Tuning an antibody Fv against S-adenosylmethionine decarboxylase

The target is the proenzyme of S-adenosylmethionine decarboxylase, an enzyme of polyamine biosynthesis. The site takes in a helix around residues 89 to 94, a loop and strand from 103 to 111, and the C-terminal stretch from 142 to 154. All structures and outcomes here are computed predictions, with no experimental check.

The target sequence is: MHALGTHLLVELKDCQNERLNDVSFIRQAMLDAALEAKATIVDERFHEFSPFGVSGVVVIAESHLTIHTWPEYRYAAVDIFTCGDTLKPEVAALHLANSFLSKNPSIHEVKRGIIGIQNEKVPHKTTGTETENSPEEKGKTQSDERSKDFEVVY

The starting Fv is: VH: QVQLVQSGAEVKKPGASVKLSCKASGFLAGFSIVSWVRQAPGQGLEWMGEIKLANGETNYAQKFQGRVTITADTSTSTAYMELSSLRSEDTAVYYCARLLKLRRRRDPSKIIFILDSWGQGTLVTVSS VL: DIQMTQSPSSLSASVGDKVTITCHASQGISDNLAWYQQKPGKAPKPLIYAASTLESGVPSRFSGGGSGADYTLTISSLQPEDFATYYCQQLYSDPSTFGQGTKVEIK

Here is the predicted structure of the unmutated complex.
């Protein structure tokens, strides 16, 4: 697949409580999630709405994390977008699900930046002498891809 | 991809209980739905129940309701299945398997499932 | 509960034969049907989901068909590695249920 990035759309449902309206807590949870995922933080901005709710963004070198909270529905929508393979977006998702005590979290994975108009191989001319170089990385996490007709829902 | 590693074989007497574990690892393993499926010697596959690892929500086959308890440790992404009041007919290989949920892109209301990753199985022998 | 009935319970076949296994559900299951292959001493291996979609890495000689309550697994030209037991599973309604299995043996 010729995708530039991976986008996790995280549904934090049935969250416990007032954490979803605490801008200081939300900001810290988002920053910690980014750091746990091995992101390099570039900038961040959080806005507190009246009478309740928070929207925020963490800009990272590889793209971004965003959140919008609906405390009145015990729900938060989180986006984790990454363009590299050093970021572990699943770690950030789990961190946030735990931080907000979500009882019913779910995740939708979307591949973004599919730009090939044909089946051309995107750069396999890197040092890959096909005989010796195995891209083996212990513990490397692979996403669950299936037919183009279906998308995985976690 | 998710990998499932199960606890080792057990030998039990009738009337005892057994508790098996299934550790999930890999991409989004903590969000997995883990099913338990057993297979008696020479017999087919029998679904027992499932658990969402992230929140501990369970669903049991009615046949096992009252004897099976499925739990999860979210910090280790591990499911457990406990079967009580064991009888000789509970002798079986017990599998855990990940339930993968899929949505058709052109019809988002169409939801499809498959048990796409299976643990290696755990033999439980119940004998006098 | 939705009962799943496979036919036949066993069959004997030779390499190169076309094999068809059927799976009947006690009610319609909207293509929420999977097929698995199991060899002795091993966990089941997924072959097909959504009634007809092949799992990654499954040879093209395997195909799935049917709709509503009646489904088929076809192996177009049986190979030595295909001698195994095959199971269908409905994943439409809880509790999920399996067919009783079809053992494919060497003739």

Binder residues are marked HC (heavy chain) or LC (light chain) and numbered sequentially along each chain, without an antibody numbering scheme. Unmarked residues belong to the target. Each mutant is built on, and compared with, the best design so far, called the baseline.

My guess from the modelling is that HC Phe27Trp, in CDR-H1, leaves binding unchanged. The phenylalanine lies against Glu90, Glu109, Thr141 to Ser143 and Tyr154. Tryptophan adds Pro89 and a hydrogen bond to Glu109, but gives up Thr141 and Tyr154, which looks like an even trade. The baseline stands.

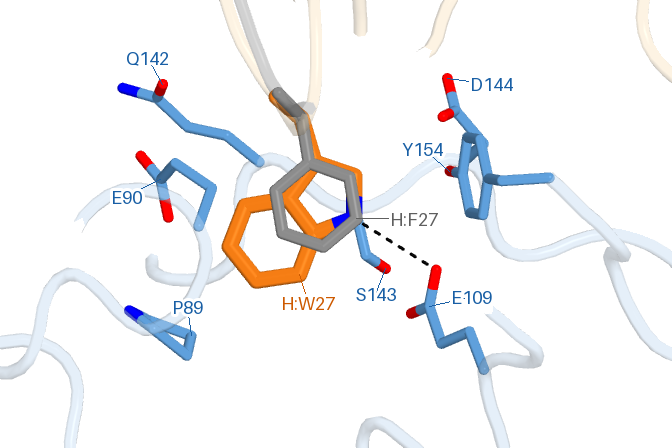
HC Phe27Trp near Pro89, Glu90, Glu109 and Tyr154, with the old side chain gray, the new one orange and target residues blue. The close-ups each come from a single predicted structure, whose polar contacts are dashed; the text counts only contacts that most of the models share.

Per the model, HC Lys52Ser, in CDR-H2, probably does not alter affinity. The lysine only grazes Asn104 and the serine makes no lasting contact, so there seems little to lose. The swap is not kept.

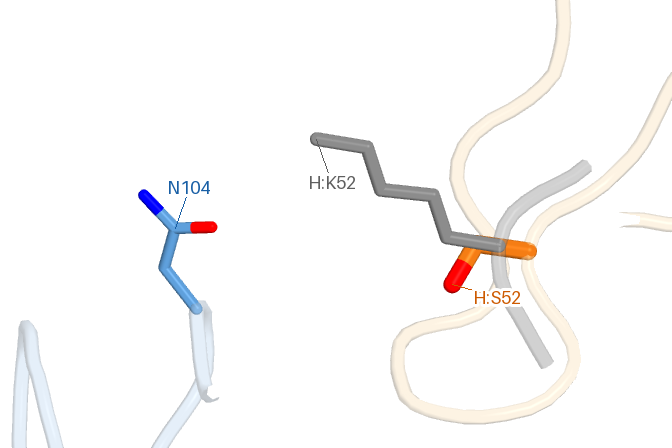
HC Lys52Ser beside Asn104.

HC Arg104His, in CDR-H3, may leave the binder about as potent as the baseline, by prediction. Both side chains rest on Phe150, suggesting that this contact does not require arginine. The baseline is unchanged.

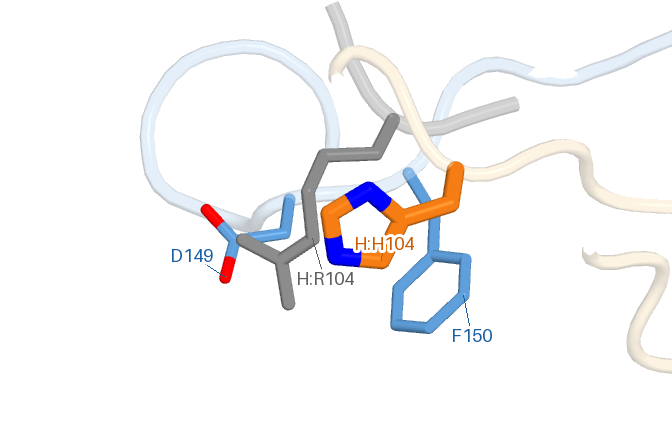
HC Arg104His with Asp149 and Phe150.

My reading of the prediction is that HC Arg103Thr, in CDR-H3, strengthens binding. The arginine packs against Glu151 and Val153 and forms a salt bridge with Glu151. Threonine keeps only the backbone hydrogen bond to Glu151. Nearby, HC Arg105 gains a bond to the Ser147 backbone as LC Tyr49 loses one, and some packing on Asp144 and Tyr154 disappears. These contacts do not explain the gain, although threonine favors extended backbones and may steady the pairing with the target strand. This mutant becomes the baseline.

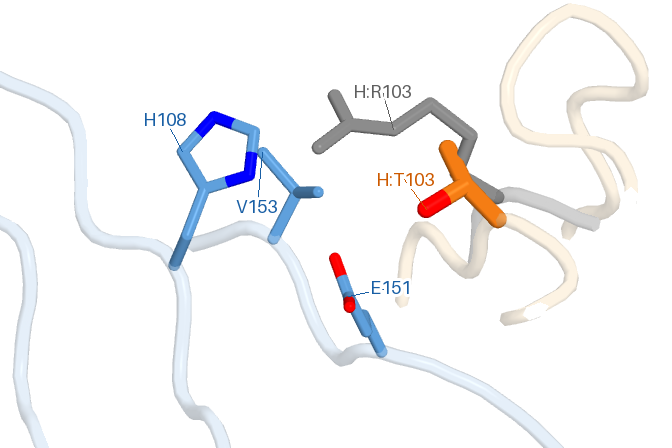
HC Arg103Thr with His108, Glu151 and Val153.

The combination of HC Gly26Pro, HC Arg105Thr and HC Ile112Leu probably lowers affinity sharply, according to the model, which cannot place the mutant reliably. In the baseline, HC Gly26 makes no steady contact and HC Ile112 just brushes Phe150, whereas HC Arg105 hydrogen-bonds to the backbone from Ser147 to Asp149. Threonine may be too short to replace it, but proline could also distort CDR-H1. The swaps are dropped.

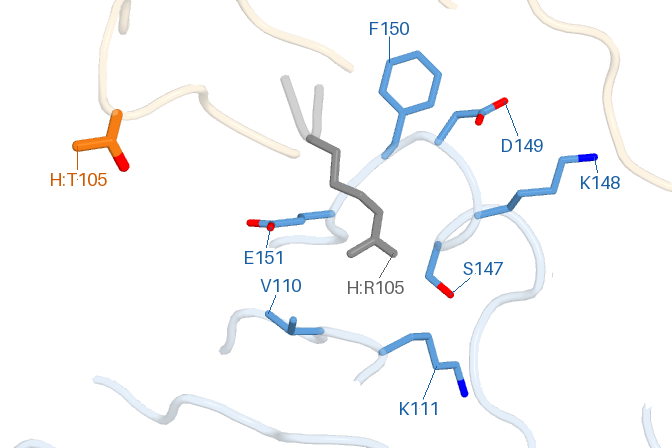
HC Arg105Thr, laid onto the baseline pose, near Lys111 and Ser147 to Glu151.

HC Phe27Thr with HC Arg105Trp may render the binder far less potent in the prediction, and its placement is uncertain. The first swap removes the ring lying on Glu90, Glu109, Gln142 and Ser143. The second removes a flexible donor to the Ser147 and Lys148 backbone. HC Arg105 is replaced in both this mutant and the previous one, which makes it a suspect without isolating it. Neither swap is retained.

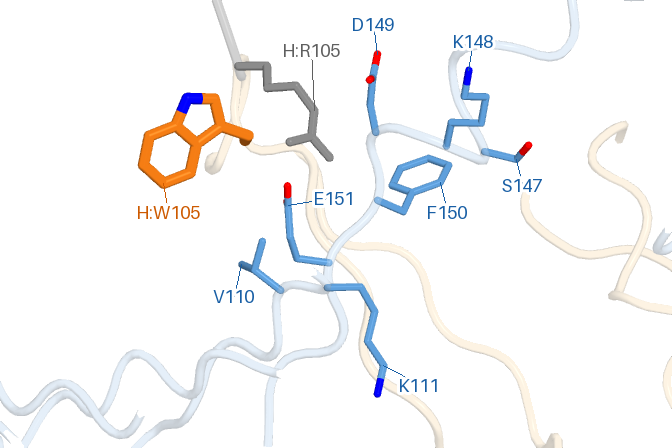
HC Arg105Trp near Lys111 and Ser147 to Glu151.

I expect from the model that HC Asn55Arg, in CDR-H2, weakens binding. The asparagine sits against Lys103 and hydrogen-bonds to its backbone, while the mutant has no dependable pose. A long cation beside a lysine plausibly suits this spot less well than a short neutral amide. The asparagine stays.

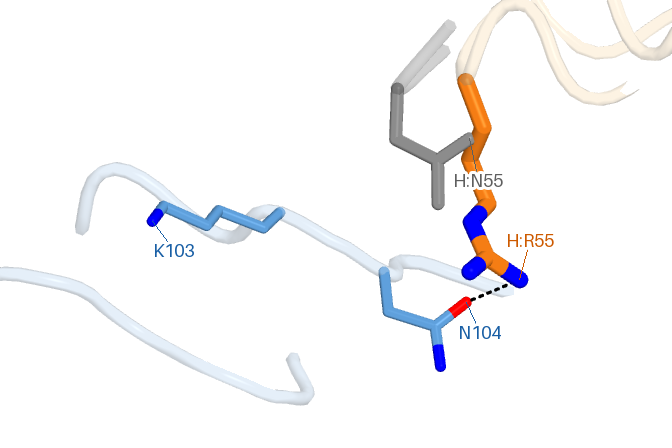
HC Asn55Arg beside Lys103 and Asn104.

Per the model, HC Leu100Glu, HC Asp116Ser and LC Tyr49Asn together probably lower affinity, and no trustworthy pose emerges. In the baseline, HC Leu100 packs against Val152, HC Asp116 forms a salt bridge with Arg146, and the framework residue LC Tyr49 covers Arg146 and Phe150. Burying a carboxylate, breaking the ion pair or removing the ring could each be costly. All are set aside.

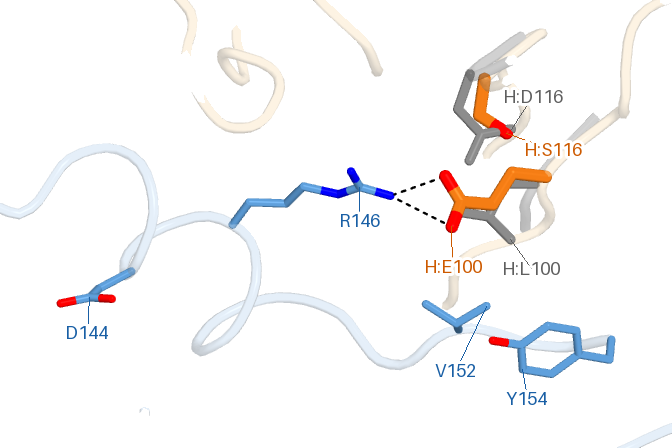
HC Leu100Glu and HC Asp116Ser with Asp144, Arg146, Val152 and Tyr154.

HC Leu100Tyr, HC Lys101Arg and HC Leu102Asp may make the binder less potent than the baseline in the computation, again without a clear placement. The original leucines meet Val152, HC Leu102 also meets Phe150, and the lysine between them pairs with the Val153 backbone. Aspartate seems a poor match for that hydrophobic surface, though tyrosine may also crowd it. The baseline stands.

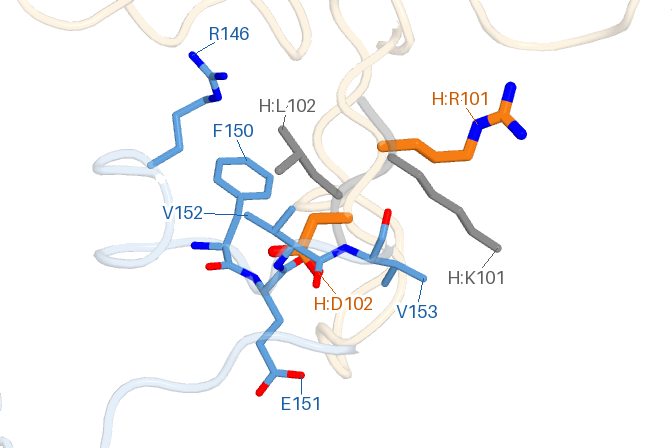
HC Lys101Arg and HC Leu102Asp, laid onto the baseline pose, with Arg146 and Phe150 to Val153.

My guess, going by the prediction, is that HC Lys101Gln leaves binding as it is. Glutamine preserves both the backbone bond and the packing with Val153, so the positive charge appears dispensable. The swap is not adopted here.

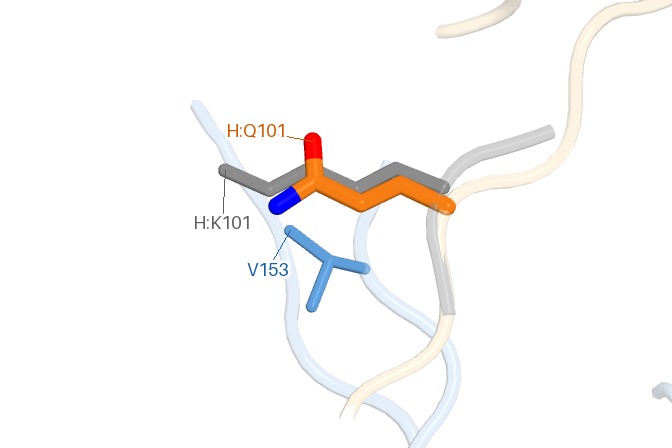
HC Lys101Gln beside Val153.

In the model, HC Arg98Leu, HC Leu100His and LC Tyr49Asn probably reduce affinity greatly, leaving the pose unresolved. HC Arg98 normally forms a salt bridge with Asp144, despite sitting near the like-charged Arg146. Leucine cannot supply that bridge, and the other swaps put more polar groups where Val152 and Phe150 were covered. The blame cannot be divided, and none is kept.

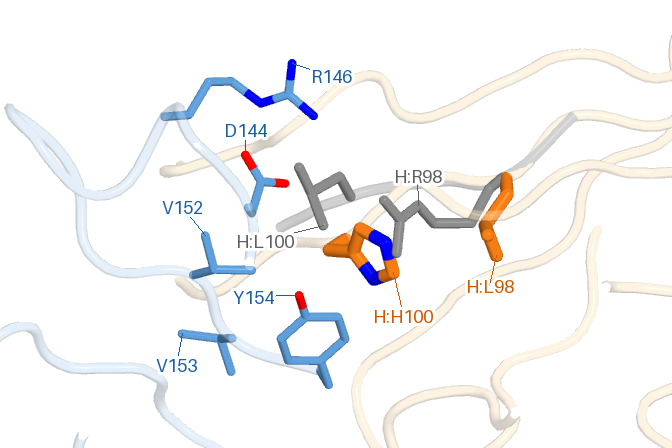
HC Arg98Leu and HC Leu100His, laid onto the baseline pose, with Asp144, Arg146 and Val152 to Tyr154.

LC Thr53Tyr, in CDR-L2, may leave predicted potency level with the baseline. Threonine scarcely reaches Phe150, whereas tyrosine lies against Asp149 and Phe150 and hydrogen-bonds to Asp149. The contacts do not explain why this brings no gain. The threonine stays.

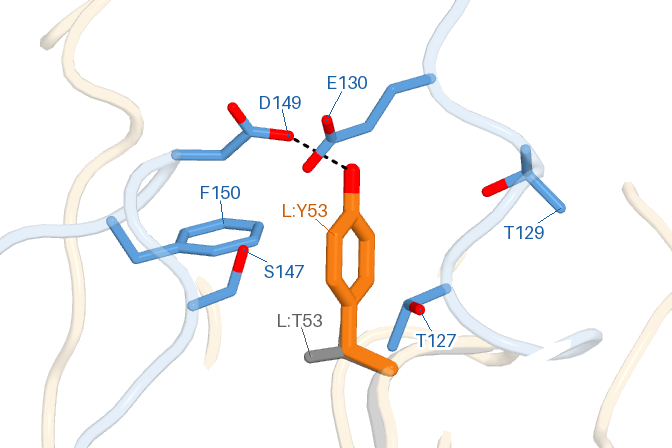
LC Thr53Tyr near Ser147, Asp149 and Phe150, with the old binder laid onto the new pose.

My reading of the model is that HC Phe31Leu with HC Lys52Ser weakens binding, and the mutant cannot be positioned with confidence. HC Phe31, in CDR-H1, fills a hydrophobic patch formed by Ala93, Leu94, Pro105 and Ile107, while HC Lys52 only skims Asn104. Since the serine was neutral alone on the starting design, the likelier cause is that leucine covers the patch less well than a ring. Both swaps are dropped.

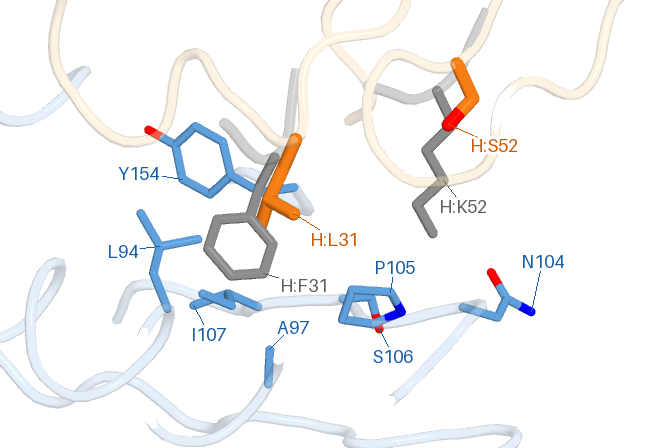
HC Phe31Leu and HC Lys52Ser with Leu94, Asn104, Pro105 and Ile107.

Per the model, HC Phe27Trp, HC Lys101Gln and HC Arg104Lys together probably boost affinity. The tryptophan keeps the phenylalanine's contacts, adds Pro89 and Thr141, and now hydrogen-bonds to both Glu109 and Tyr154. The glutamine and lysine preserve their predecessors' contacts with Val153 and Phe150. Elsewhere, HC Leu100 reaches Tyr154, HC Asn55 bonds to Asn104, and HC Arg105 bonds to the Lys111 backbone. The first two swaps were neutral singly and the third is untested alone, so the credit belongs to the set. It becomes the baseline.

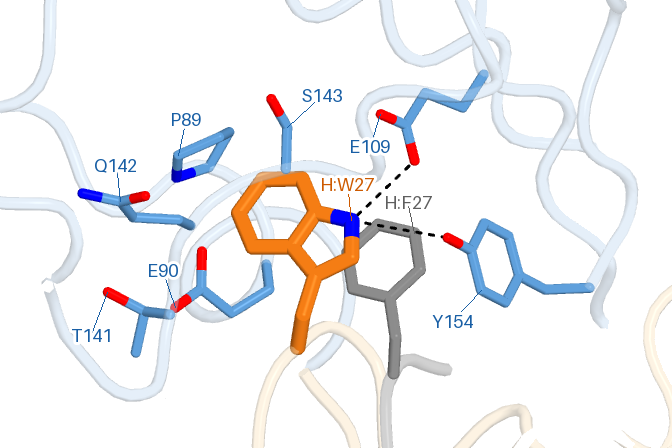
HC Phe27Trp with Pro89, Glu90, Glu109, Thr141 and Tyr154.

HC Glu57Asn with HC Leu99Lys may leave the binder equally potent in the prediction. HC position 57, in CDR-H2, exchanges a glancing contact with Asn104 for one with Lys103, and HC position 99, in CDR-H3, makes no steady contact either way. New contacts from HC Gln1 and HC Leu100 seem to be offset by losses, including the bond from HC Trp27 to Tyr154. The pair is not retained.

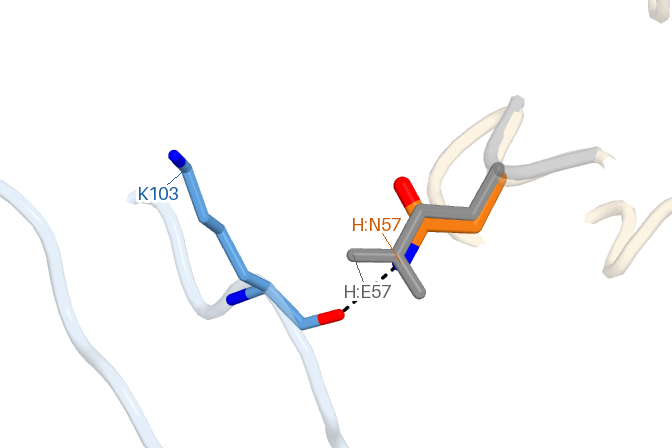
HC Glu57Asn beside Lys103, with the old binder laid onto the new pose.

My guess from the computation is that HC Ser32Ala with HC Ala54Ile strengthens binding. HC position 32, in CDR-H1, has no steady target contact before or after. HC position 54, in CDR-H2, rests on Pro105 in both designs, and HC Asn55 loses its bond to Asn104. Isoleucine may cover the proline ring more fully, or alanine may settle its own loop, but the swaps are not separated. Both are carried forward.

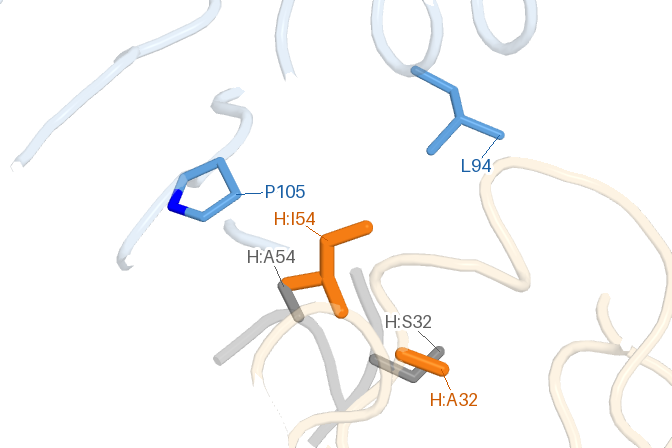
HC Ser32Ala and HC Ala54Ile with Leu94 and Pro105.

This mutant is the best design overall, carrying HC Phe27Trp, Ser32Ala, Ala54Ile, Lys101Gln, Arg103Thr and Arg104Lys with an unchanged LC. It is predicted to bind far better than the start, although its modelled interface is only moderately certain.

Its sequence is: VH: QVQLVQSGAEVKKPGASVKLSCKASGWLAGFAIVSWVRQAPGQGLEWMGEIKLINGETNYAQKFQGRVTITADTSTSTAYMELSSLRSEDTAVYYCARLLQLTKRRDPSKIIFILDSWGQGTLVTVSS VL: DIQMTQSPSSLSASVGDKVTITCHASQGISDNLAWYQQKPGKAPKPLIYAASTLESGVPSRFSGGGSGADYTLTISSLQPEDFATYYCQQLYSDPSTFGQGTKVEIK

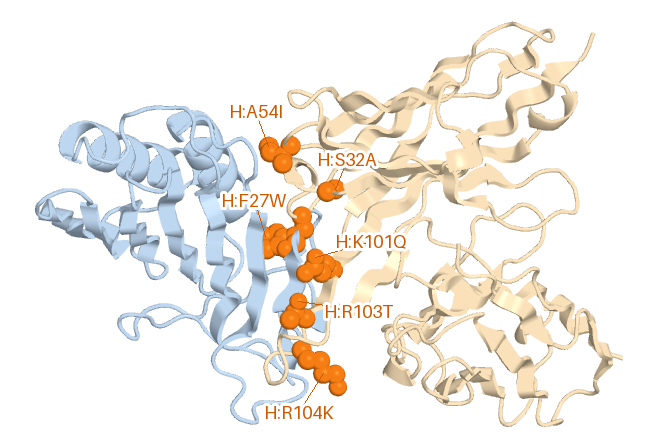
The final complex, with the target pale blue, the binder pale orange and side chains that differ from the start as orange spheres.

The predictions favor a binder whose CDR-H3 runs along the target's C-terminal strand, with backbone bonds from HC 101 to Val153 and HC 103 to Glu151. Neither position needs a charge, and threonine is preferred to arginine at HC 103. The best design keeps leucines at HC 100 and 102 over Phe150, Val152 and Tyr154, and HC Arg105 as a donor to the target backbone. It meets Asp144 with HC Arg98, and Arg146 with HC Asp116, LC Glu55 and the ring of LC Tyr49. Support for these residues comes from contacts and combined swaps, so their individual weights are unknown.

Across the rest of the site, the predictions favor aromatic side chains at HC 27 and 31, with HC Leu28 on Leu8 and Ile107, a hydrophobic residue at HC 54 against Pro105, and a small amide at HC 55. They disfavor arginine beside Lys103, and combinations that shrink the CDR-H1 rings, put polar groups on the hydrophobic strand, break the salt bridges at Asp144 and Arg146, or remove HC Arg105.